Client: I have a nanobody designed against a Prunus protein, PHLOEM PROTEIN 2-LIKE A1-like, possibly just one domain of it.

Target: MTDSAKGEFQEFKKVKVWVEKKSRCMTLYARWLDVTWGFPPYWVWNCYKEMSEDNVEVVKLMSVCWVNVRGQFKMSELSAGVVYEIAYKVKLTNGAFGWELPVTVKIRFPDGREQKRQYSLFQKPRGEWIELSGGSFEVKGEENGEVWFDLCQHGGHWKKGLIIQGIIIKPAEKID

Starting nanobody: EVQLVESGGGLVQAGGSLRLSCVASGITVRTALLAWYRQPPGNERDWVATIIDEDTAYADSVKGRFTVSRDNAKNTLYLQMNSLEPEDTATYYCWDPRREIWGQGTLVTVSS

Backbone model:
Amino acid sequence: MTDSAKGEFQEFKKVKVWVEKKSRCMTLYARWLDVTWGFPPYWVWNCYKEMSEDNVEVVKLMSVCWVNVRGQFKMSELSAGVVYEIAYKVKLTNGAFGWELPVTVKIRFPDGREQKRQYSLFQKPRGEWIELSGGSFEVKGEENGEVWFDLCQHGGHWKKGLIIQGIIIKPAEKID
Amino acid sequence: EVQLVESGGGLVQAGGSLRLSCVASGITVRTALLAWYRQPPGNERDWVATIIDEDTAYADSVKGRFTVSRDNAKNTLYLQMNSLEPEDTATYYCWDPRREIWGQGTLVTVSS
Repeated sequence: MTDSAKGEFQEFKKVKVWVEKKSRCMTLYARWLDVTWGFPPYWVWNCYKEMSEDNVEVVKLMSVCWVNVRGQFKMSELSAGVVYEIAYKVKLTNGAFGWELPVTVKIRFPDGREQKRQYSLFQKPRGEWIELSGGSFEVKGEENGEVWFDLCQHGGHWKKGLIIQGIIIKPAEKID
Repeated sequence: EVQLVESGGGLVQAGGSLRLSCVASGITVRTALLAWYRQPPGNERDWVATIIDEDTAYADSVKGRFTVSRDNAKNTLYLQMNSLEPEDTATYYCWDPRREIWGQGTLVTVSS
């Protein structure tokens, strides 16, 4: 019963777990994302030990060179007049390596504008969830089309030990 | 040239244990991304387990029963299979996904 408020979508486990809207936030969990080479042995789906609930999967990078992850959602799913912050929620394993070059997170808006940031994962703590912010954006209303939010490192060297929970989209505090 | 050679397959009773070996040459097992696959009779190859450095992952059907490990001095990858079931009957393969090199396979038959 008590899981019913959050579990209002639990009876549709695979679909409901992939996208969650809660407290004006939207979470695109790992199964919603387009993960290049997103299958064993390159990436493995280890959904339950990294999360407190059986119906939420995370994806773990065992090893690839070309890291490319894309989340997409419709701008109309967000509230007009609100400024949002968007971030990848990730964790580095203790054995993570290959992250000396920066990763890029990039927002592509329906009108073709791009907003990107770079992060050095080499310096980030291991063993805890961190957020890689793509920055903020305002939803102007009437906007149609899809937003892409990518996480990538396309260098030819091997990388491993990145765990992705998903994309978190939440209102930023803004006073009009 | 890279070569992977599996051994240790055989006939075993349900509930039993078996350890498979994959001896590598031309690559260093310590740093390789390596995987075990299995092909049940008349079926496609299915992923079983993966290892790189200290990180391991397992298919749900074998979690808790199978353990992948290696001996760096012998340049050998192992698959320890416990609590074997007839459904584990398959040819088991060692695979290097980075180089796309398969071993020849070793047959495991689990009888009731």

How does it sit?

Consultant: Every structure and binding change here is computed, not measured. Numbering runs sequentially along each chain, not by an antibody scheme.

The nanobody rests mostly on target loops. Its Ala35, Trp47, Thr50, Ala57 and Pro97 cover a largely nonpolar patch formed by the target's Pro40, Pro41, Tyr42, Val44 and Met62. In CDR1, Leu33 touches target Ser63. In CDR2, Ile52 lies against target Met62 and Lys160, Asp53 pairs with that lysine, and Asp55 forms salt bridges to both it and Lys60. In CDR3, Arg98 hydrogen-bonds to target Ser63 and leans on Trp158.

Client: Taking that as the baseline, what does p.Pro97Leu/p.Arg98Leu do to binding?

Consultant: Predicted binding becomes much weaker, with no reliable pose. Leucine lacks both the rigid ring that Pro97 sets against target Pro41 and Tyr42 and the polar tip that Arg98 offers target Ser63. Either loss could be responsible.

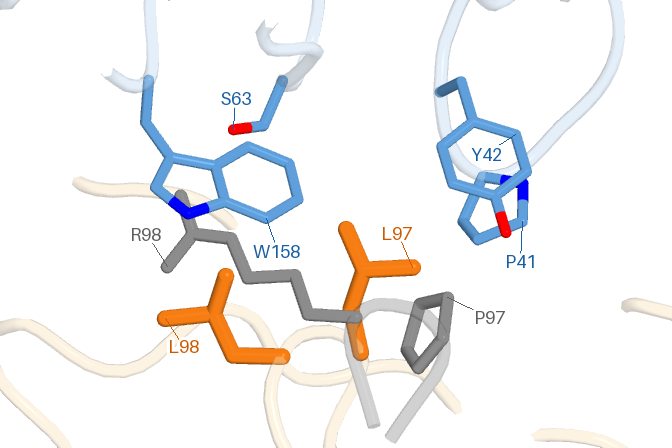
The p.Pro97Leu/p.Arg98Leu site with target Pro41, Tyr42, Ser63 and Trp158, showing old side chains in gray, new ones in orange and target residues in blue. In every panel, a dashed line is a polar contact in that particular model; the text follows the consensus of the predictions, so the two can differ.

Client: Is p.Asp55Glu/p.Pro97His expected to enhance or reduce affinity?

Consultant: It is expected to reduce it sharply, and no convincing complex emerges. Glutamate keeps the charge facing target Lys60 and Lys160 but lengthens its reach, while histidine puts a polar ring where proline meets target Pro41 and Tyr42. Their effects can't be separated.

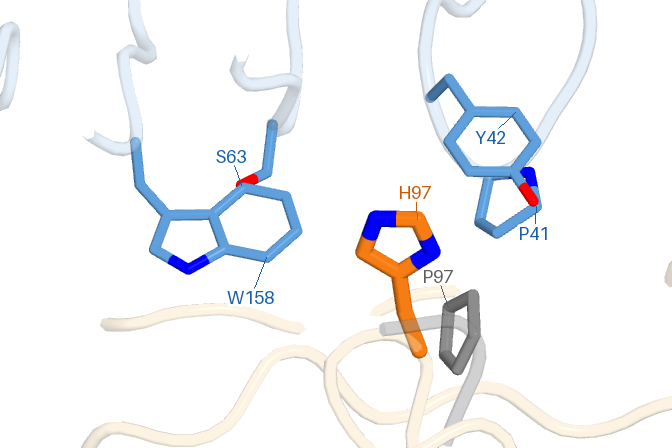
The p.Pro97His mutation with target Pro41, Tyr42, Ser63 and Trp158.

Client: True or false: p.Ala35Ile/p.Arg98Tyr changes binding very little.

Consultant: False; modelled binding deteriorates badly, and the placement becomes uncertain. Isoleucine may crowd the spot where little Ala35 meets target Pro41, or tyrosine may be a poor stand-in for the flexible, charged arginine beside target Ser63 and Trp158.

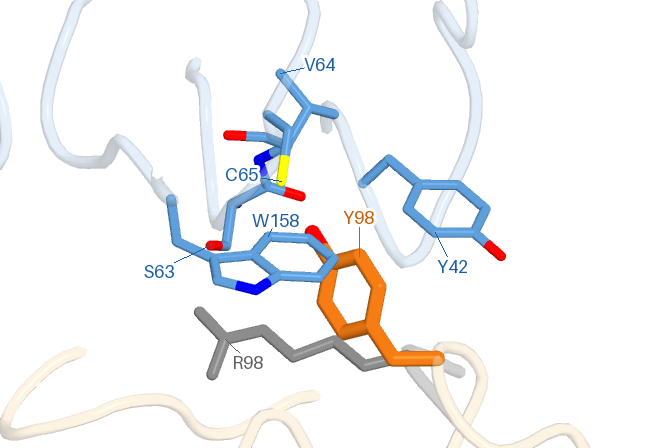
The p.Arg98Tyr mutation, laid onto the earlier pose, with target Tyr42, Ser63 and Trp158.

Client: Is p.Ala57Trp/p.Arg98Ile an upgrade over the baseline?

Consultant: No, it's a steep predicted downgrade, without a dependable pose. Ala57 lies against target Val44 and Met62, where tryptophan may not fit, and isoleucine cannot make Arg98's hydrogen bond to target Ser63.

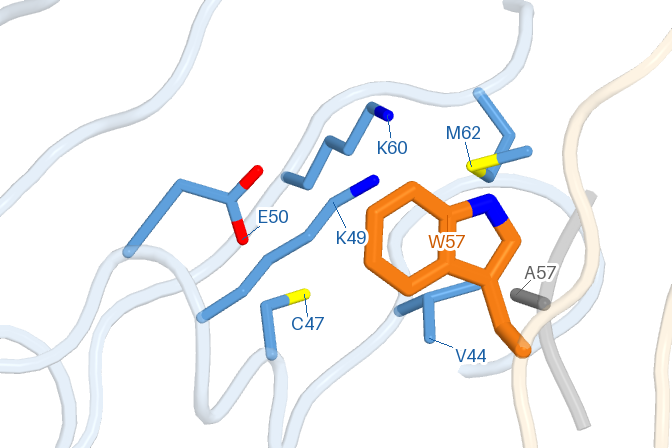
The p.Ala57Trp mutation with target Val44, Lys60 and Met62.

Client: What effect does p.Leu33Met have?

Consultant: Predicted binding becomes stronger. Leucine touches only target Ser63, whereas methionine also reaches Pro41, although the binder's Ala35 loses its hold on that proline. The longer, unbranched chain probably covers the nonpolar ring better. This becomes the baseline.

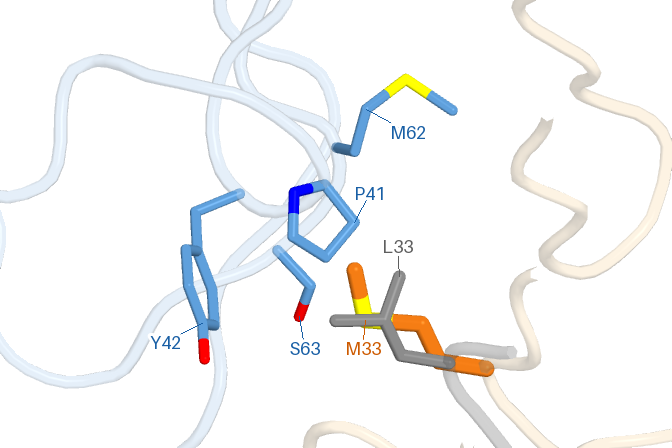
The p.Leu33Met mutation with target Pro41, Tyr42, Met62 and Ser63.

Client: Should p.Arg30Ser/p.Thr50Val raise or lower affinity?

Consultant: It is expected to raise it. Position 30 has no lasting contact either way. In this baseline Thr50 touches only target Pro41; valine adds Met62, and the binder's Ala35 regains Pro41. Trading a hydroxyl for a methyl plausibly suits this greasy patch, though the round doesn't isolate it. Both mutations carry forward.

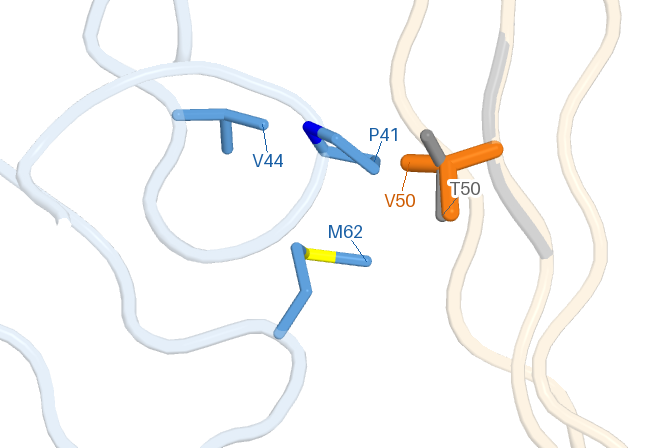
The p.Thr50Val mutation with target Pro41, Val44 and Met62, the old binder laid onto the new pose.

Client: True or false: p.Ile52Ser/p.Arg98Ser leaves binding much as it is.

Consultant: False; computed binding falls a long way. Ile52 rests on target Lys160, but serine only grazes it, Met62 and Ser63. Ser98 keeps target Trp158 but loses the hydrogen bond to Ser63. The binder's Met33 also shifts from target Pro41 to Tyr42 and Met62. Shrinking both side chains probably loosens the fit.

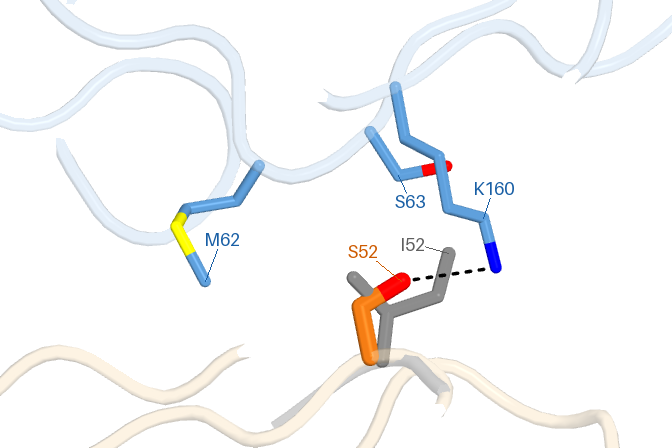
The p.Ile52Ser mutation with target Met62, Ser63 and Lys160, the old binder laid onto the new pose.

Client: Does p.Val50Thr/p.Ile52Phe improve on the baseline?

Consultant: No, it's a large predicted step down. Restoring threonine gives up target Met62, and the binder's Ala35 slips off Pro41. Phe52 keeps target Lys160 and adds Met62, Ser63 and Phe97, so touching more does not guarantee a better result. The ring may unsettle the packing nearby, but the threonine could contribute too.

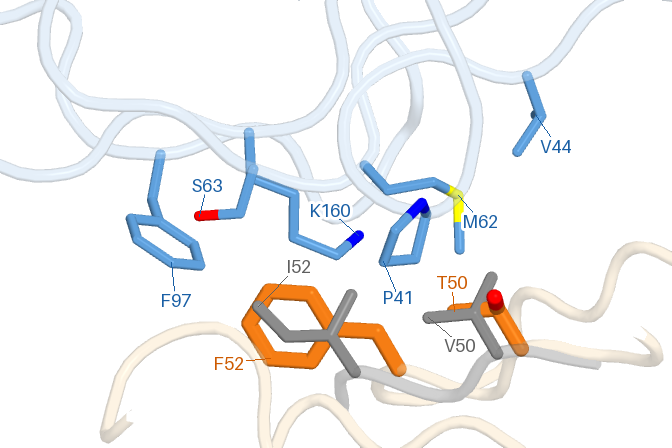
The p.Val50Thr/p.Ile52Phe mutations with target Pro41, Met62, Ser63, Phe97 and Lys160.

Client: What follows from p.Asp55Val/p.Tyr58Arg?

Consultant: Modelled binding becomes far weaker, with no trustworthy pose. Valine cannot form Asp55's salt bridges to target Lys60 and Lys160, a likely cost. Tyr58 bonds to target Asn46 through the backbone, which arginine could in principle preserve, but the swap adds positive charge to a loop facing lysines.

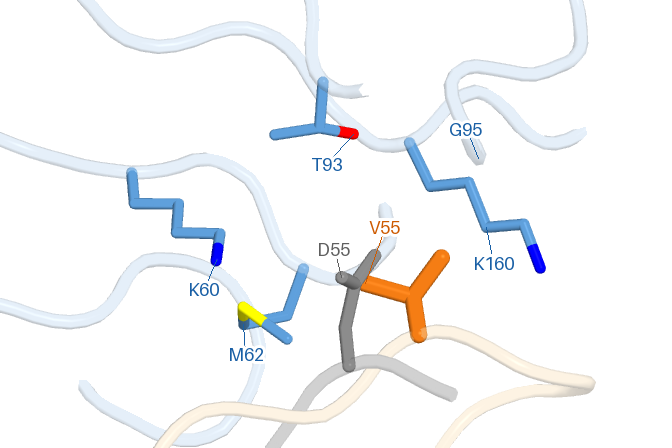
The p.Asp55Val mutation with target Lys60, Met62 and Lys160.

Client: Is p.Asp53Arg/p.Arg98Thr likely to enhance or reduce affinity?

Consultant: The prediction is a reduction. Position 53 trades its salt bridge with target Lys160 for contact with target Phe97, and now carries the same charge as that lysine. Thr98 still meets target Trp158 but no longer bonds to Ser63. Either change could account for the decline.

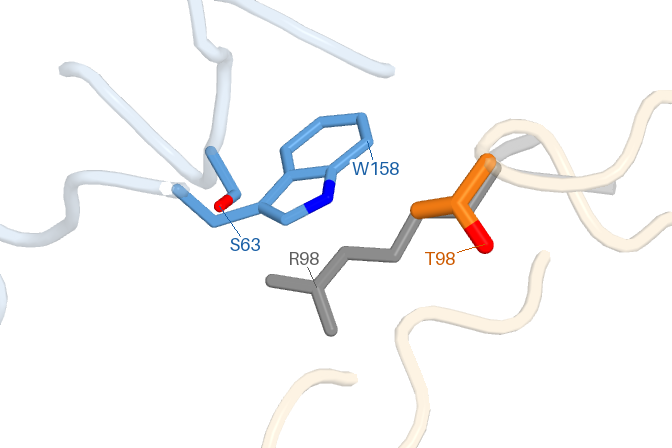
The p.Arg98Thr mutation with target Ser63 and Trp158.

Client: True or false: p.Met33Phe/p.Asp53Gly makes little difference.

Consultant: False; predicted binding improves. Phe33 keeps target Pro41 and Ser63 and adds Tyr42 and Trp158, natural partners for an aromatic ring. Gly53 only brushes target Lys160, while the binder's Ile52 gains target Phe97. The Asp53 salt bridge and Arg98's hydrogen bond both disappear, so neither seems essential here. The ring is an appealing explanation, but glycine may also let CDR2 settle differently. Both enter the baseline.

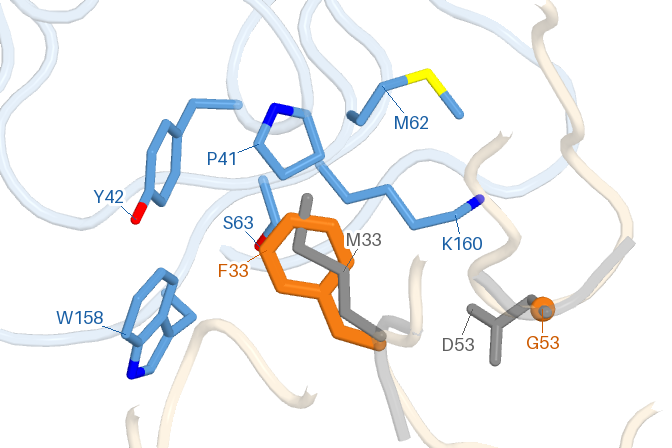
The p.Met33Phe/p.Asp53Gly mutations with target Pro41, Tyr42, Ser63, Trp158 and Lys160.

Client: Is p.Ile52Val an upgrade?

Consultant: No, it's predicted to be a sideways move. Valine keeps target Met62 and Lys160, loses Phe97 and gains a backbone hydrogen bond with Lys160. A slightly shorter branched chain apparently serves about as well. Ile52 stays.

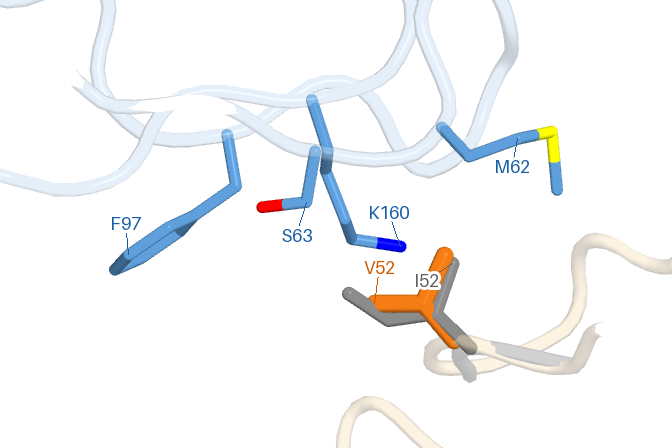
The p.Ile52Val mutation with target Met62, Ser63, Phe97 and Lys160.

Client: What consequence does p.Tyr58Phe have?

Consultant: Essentially none for computed binding. The backbone hydrogen bond to target Asn46 fades, and phenylalanine makes no persistent contact, suggesting that neither that bond nor the hydroxyl matters much. The baseline keeps tyrosine.

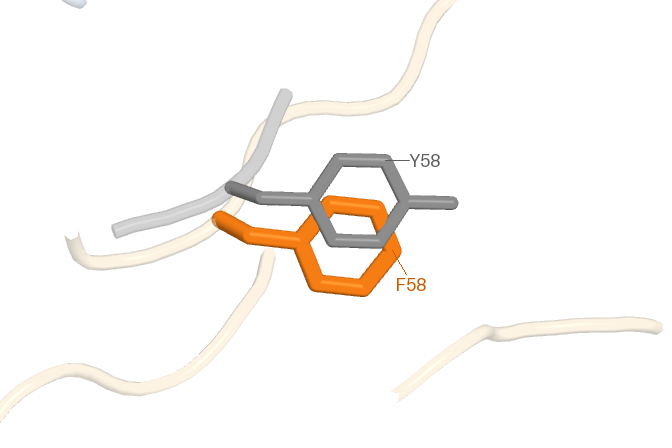
The p.Tyr58Phe mutation, with no target residue close enough to draw.

Client: Which way should p.Val50Arg/p.Thr56Ile move affinity?

Consultant: It is expected to fall steeply, and the nanobody finds no settled placement. Thr56 only skims target Met62, whereas Val50 sits against both Pro41 and Met62. A long, charged arginine in that nonpolar spot is the likelier culprit, though it isn't tested alone.

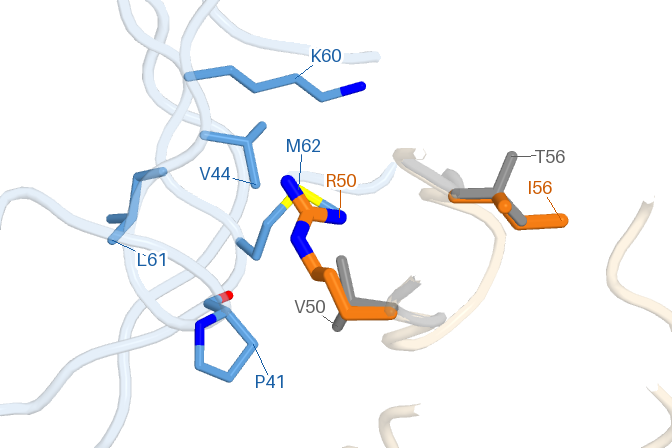
The p.Val50Arg/p.Thr56Ile mutations, laid onto the earlier pose, with target Pro41, Val44 and Met62.

Client: True or false: p.Thr31Asp hardly alters binding.

Consultant: True, as modelled. Neither side chain at this CDR1 position holds on to the target, so the added charge seems to have no partner. The baseline is unchanged.

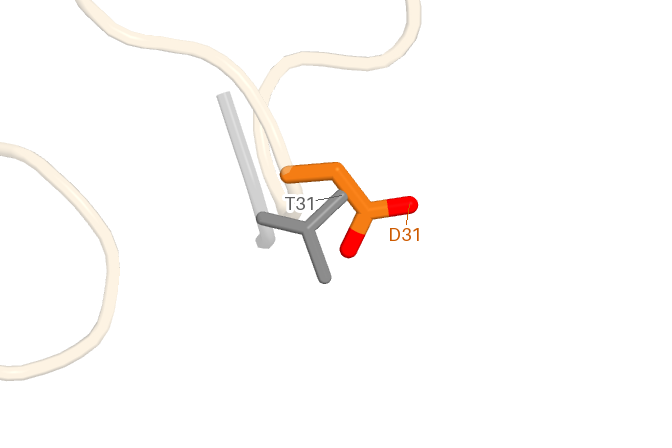
The p.Thr31Asp mutation, with no target residue near enough to show.

Client: Does p.Thr31Asp/p.Arg98Ser beat the baseline?

Consultant: No, it's a predicted downgrade. Asp31 again has no lasting contact and is neutral alone, which points to Ser98. Serine still touches target Trp158, while the binder's Ile52 loses target Phe97. The bond to target Ser63 is already absent from this baseline, so arginine's value may lie in laying a long, cationic side chain against the tryptophan ring.

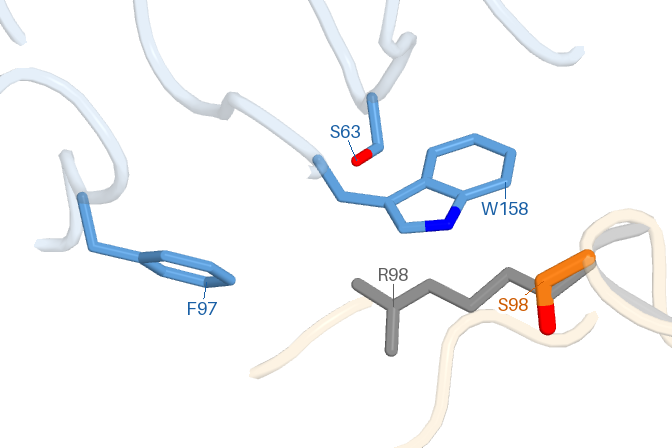
The p.Arg98Ser mutation with target Ser63, Phe97 and Trp158.

Client: How does p.Phe33Tyr/p.Ile52Ala affect binding?

Consultant: Predicted binding becomes much weaker, and no credible pose remains. Tyrosine adds a hydroxyl to the ring nestled among target Pro41, Tyr42, Ser63 and Trp158. Alanine removes most of the side chain that meets target Met62, Phe97 and Lys160. Crowding, a gap or both could explain it.

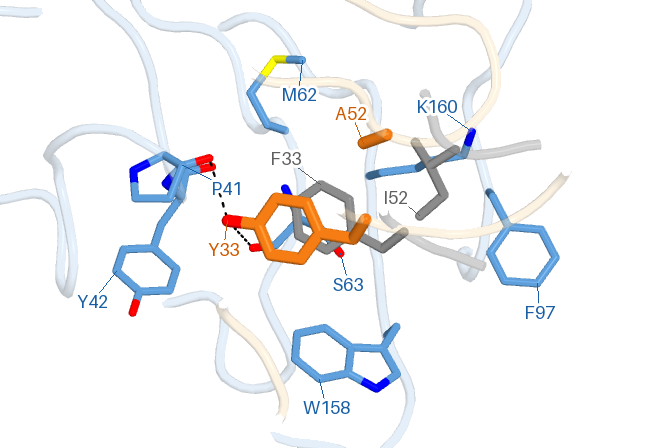
The p.Phe33Tyr/p.Ile52Ala mutations with target Pro41, Tyr42, Met62, Phe97, Trp158 and Lys160.

Client: Which design comes out best overall?

Consultant: The one carrying p.Arg30Ser/p.Leu33Phe/p.Thr50Val/p.Asp53Gly. Its predicted binding is far better than the starting design's, though confidence in the interface is only moderate.

Final nanobody: EVQLVESGGGLVQAGGSLRLSCVASGITVSTAFLAWYRQPPGNERDWVAVIIGEDTAYADSVKGRFTVSRDNAKNTLYLQMNSLEPEDTATYYCWDPRREIWGQGTLVTVSS

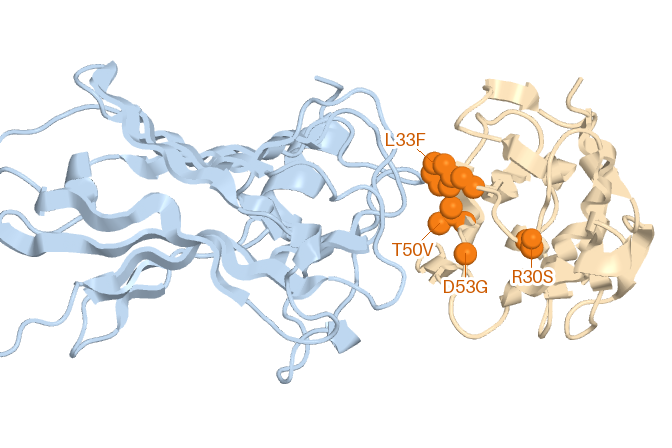
The whole final complex, with the target in pale blue, the binder in pale orange and side chains that differ from the start as orange spheres.

Client: So what does this target want from a binder?

Consultant: The predictions favor close nonpolar packing around target Pro41 and Met62, flanked by charged residues. On the binder, that means phenylalanine at 33, reaching target Tyr42 and Trp158, valine at 50, and isoleucine or valine at 52. They favor keeping Arg98 against target Trp158 and, less certainly, Asp55 between target Lys60 and Lys160.

The binder's Ala35, Ala57 and Pro97 also line the nonpolar patch and look best left compact. Its framework contributes through Trp47 on target Pro40 and Val44, and through Asp60 and Lys63 at target Asn46, though none of these is varied. Positions 31 and 58 tolerate the single mutations tried, and 53 can do without its acid.

The predictions argue against replacing Arg98, putting positive charge at 50, 53 or 58, adding bulk at 35 or 57, and making 52 tiny or aromatic. Most of these warnings come from paired mutations, so they are less certain than the size of the losses suggests.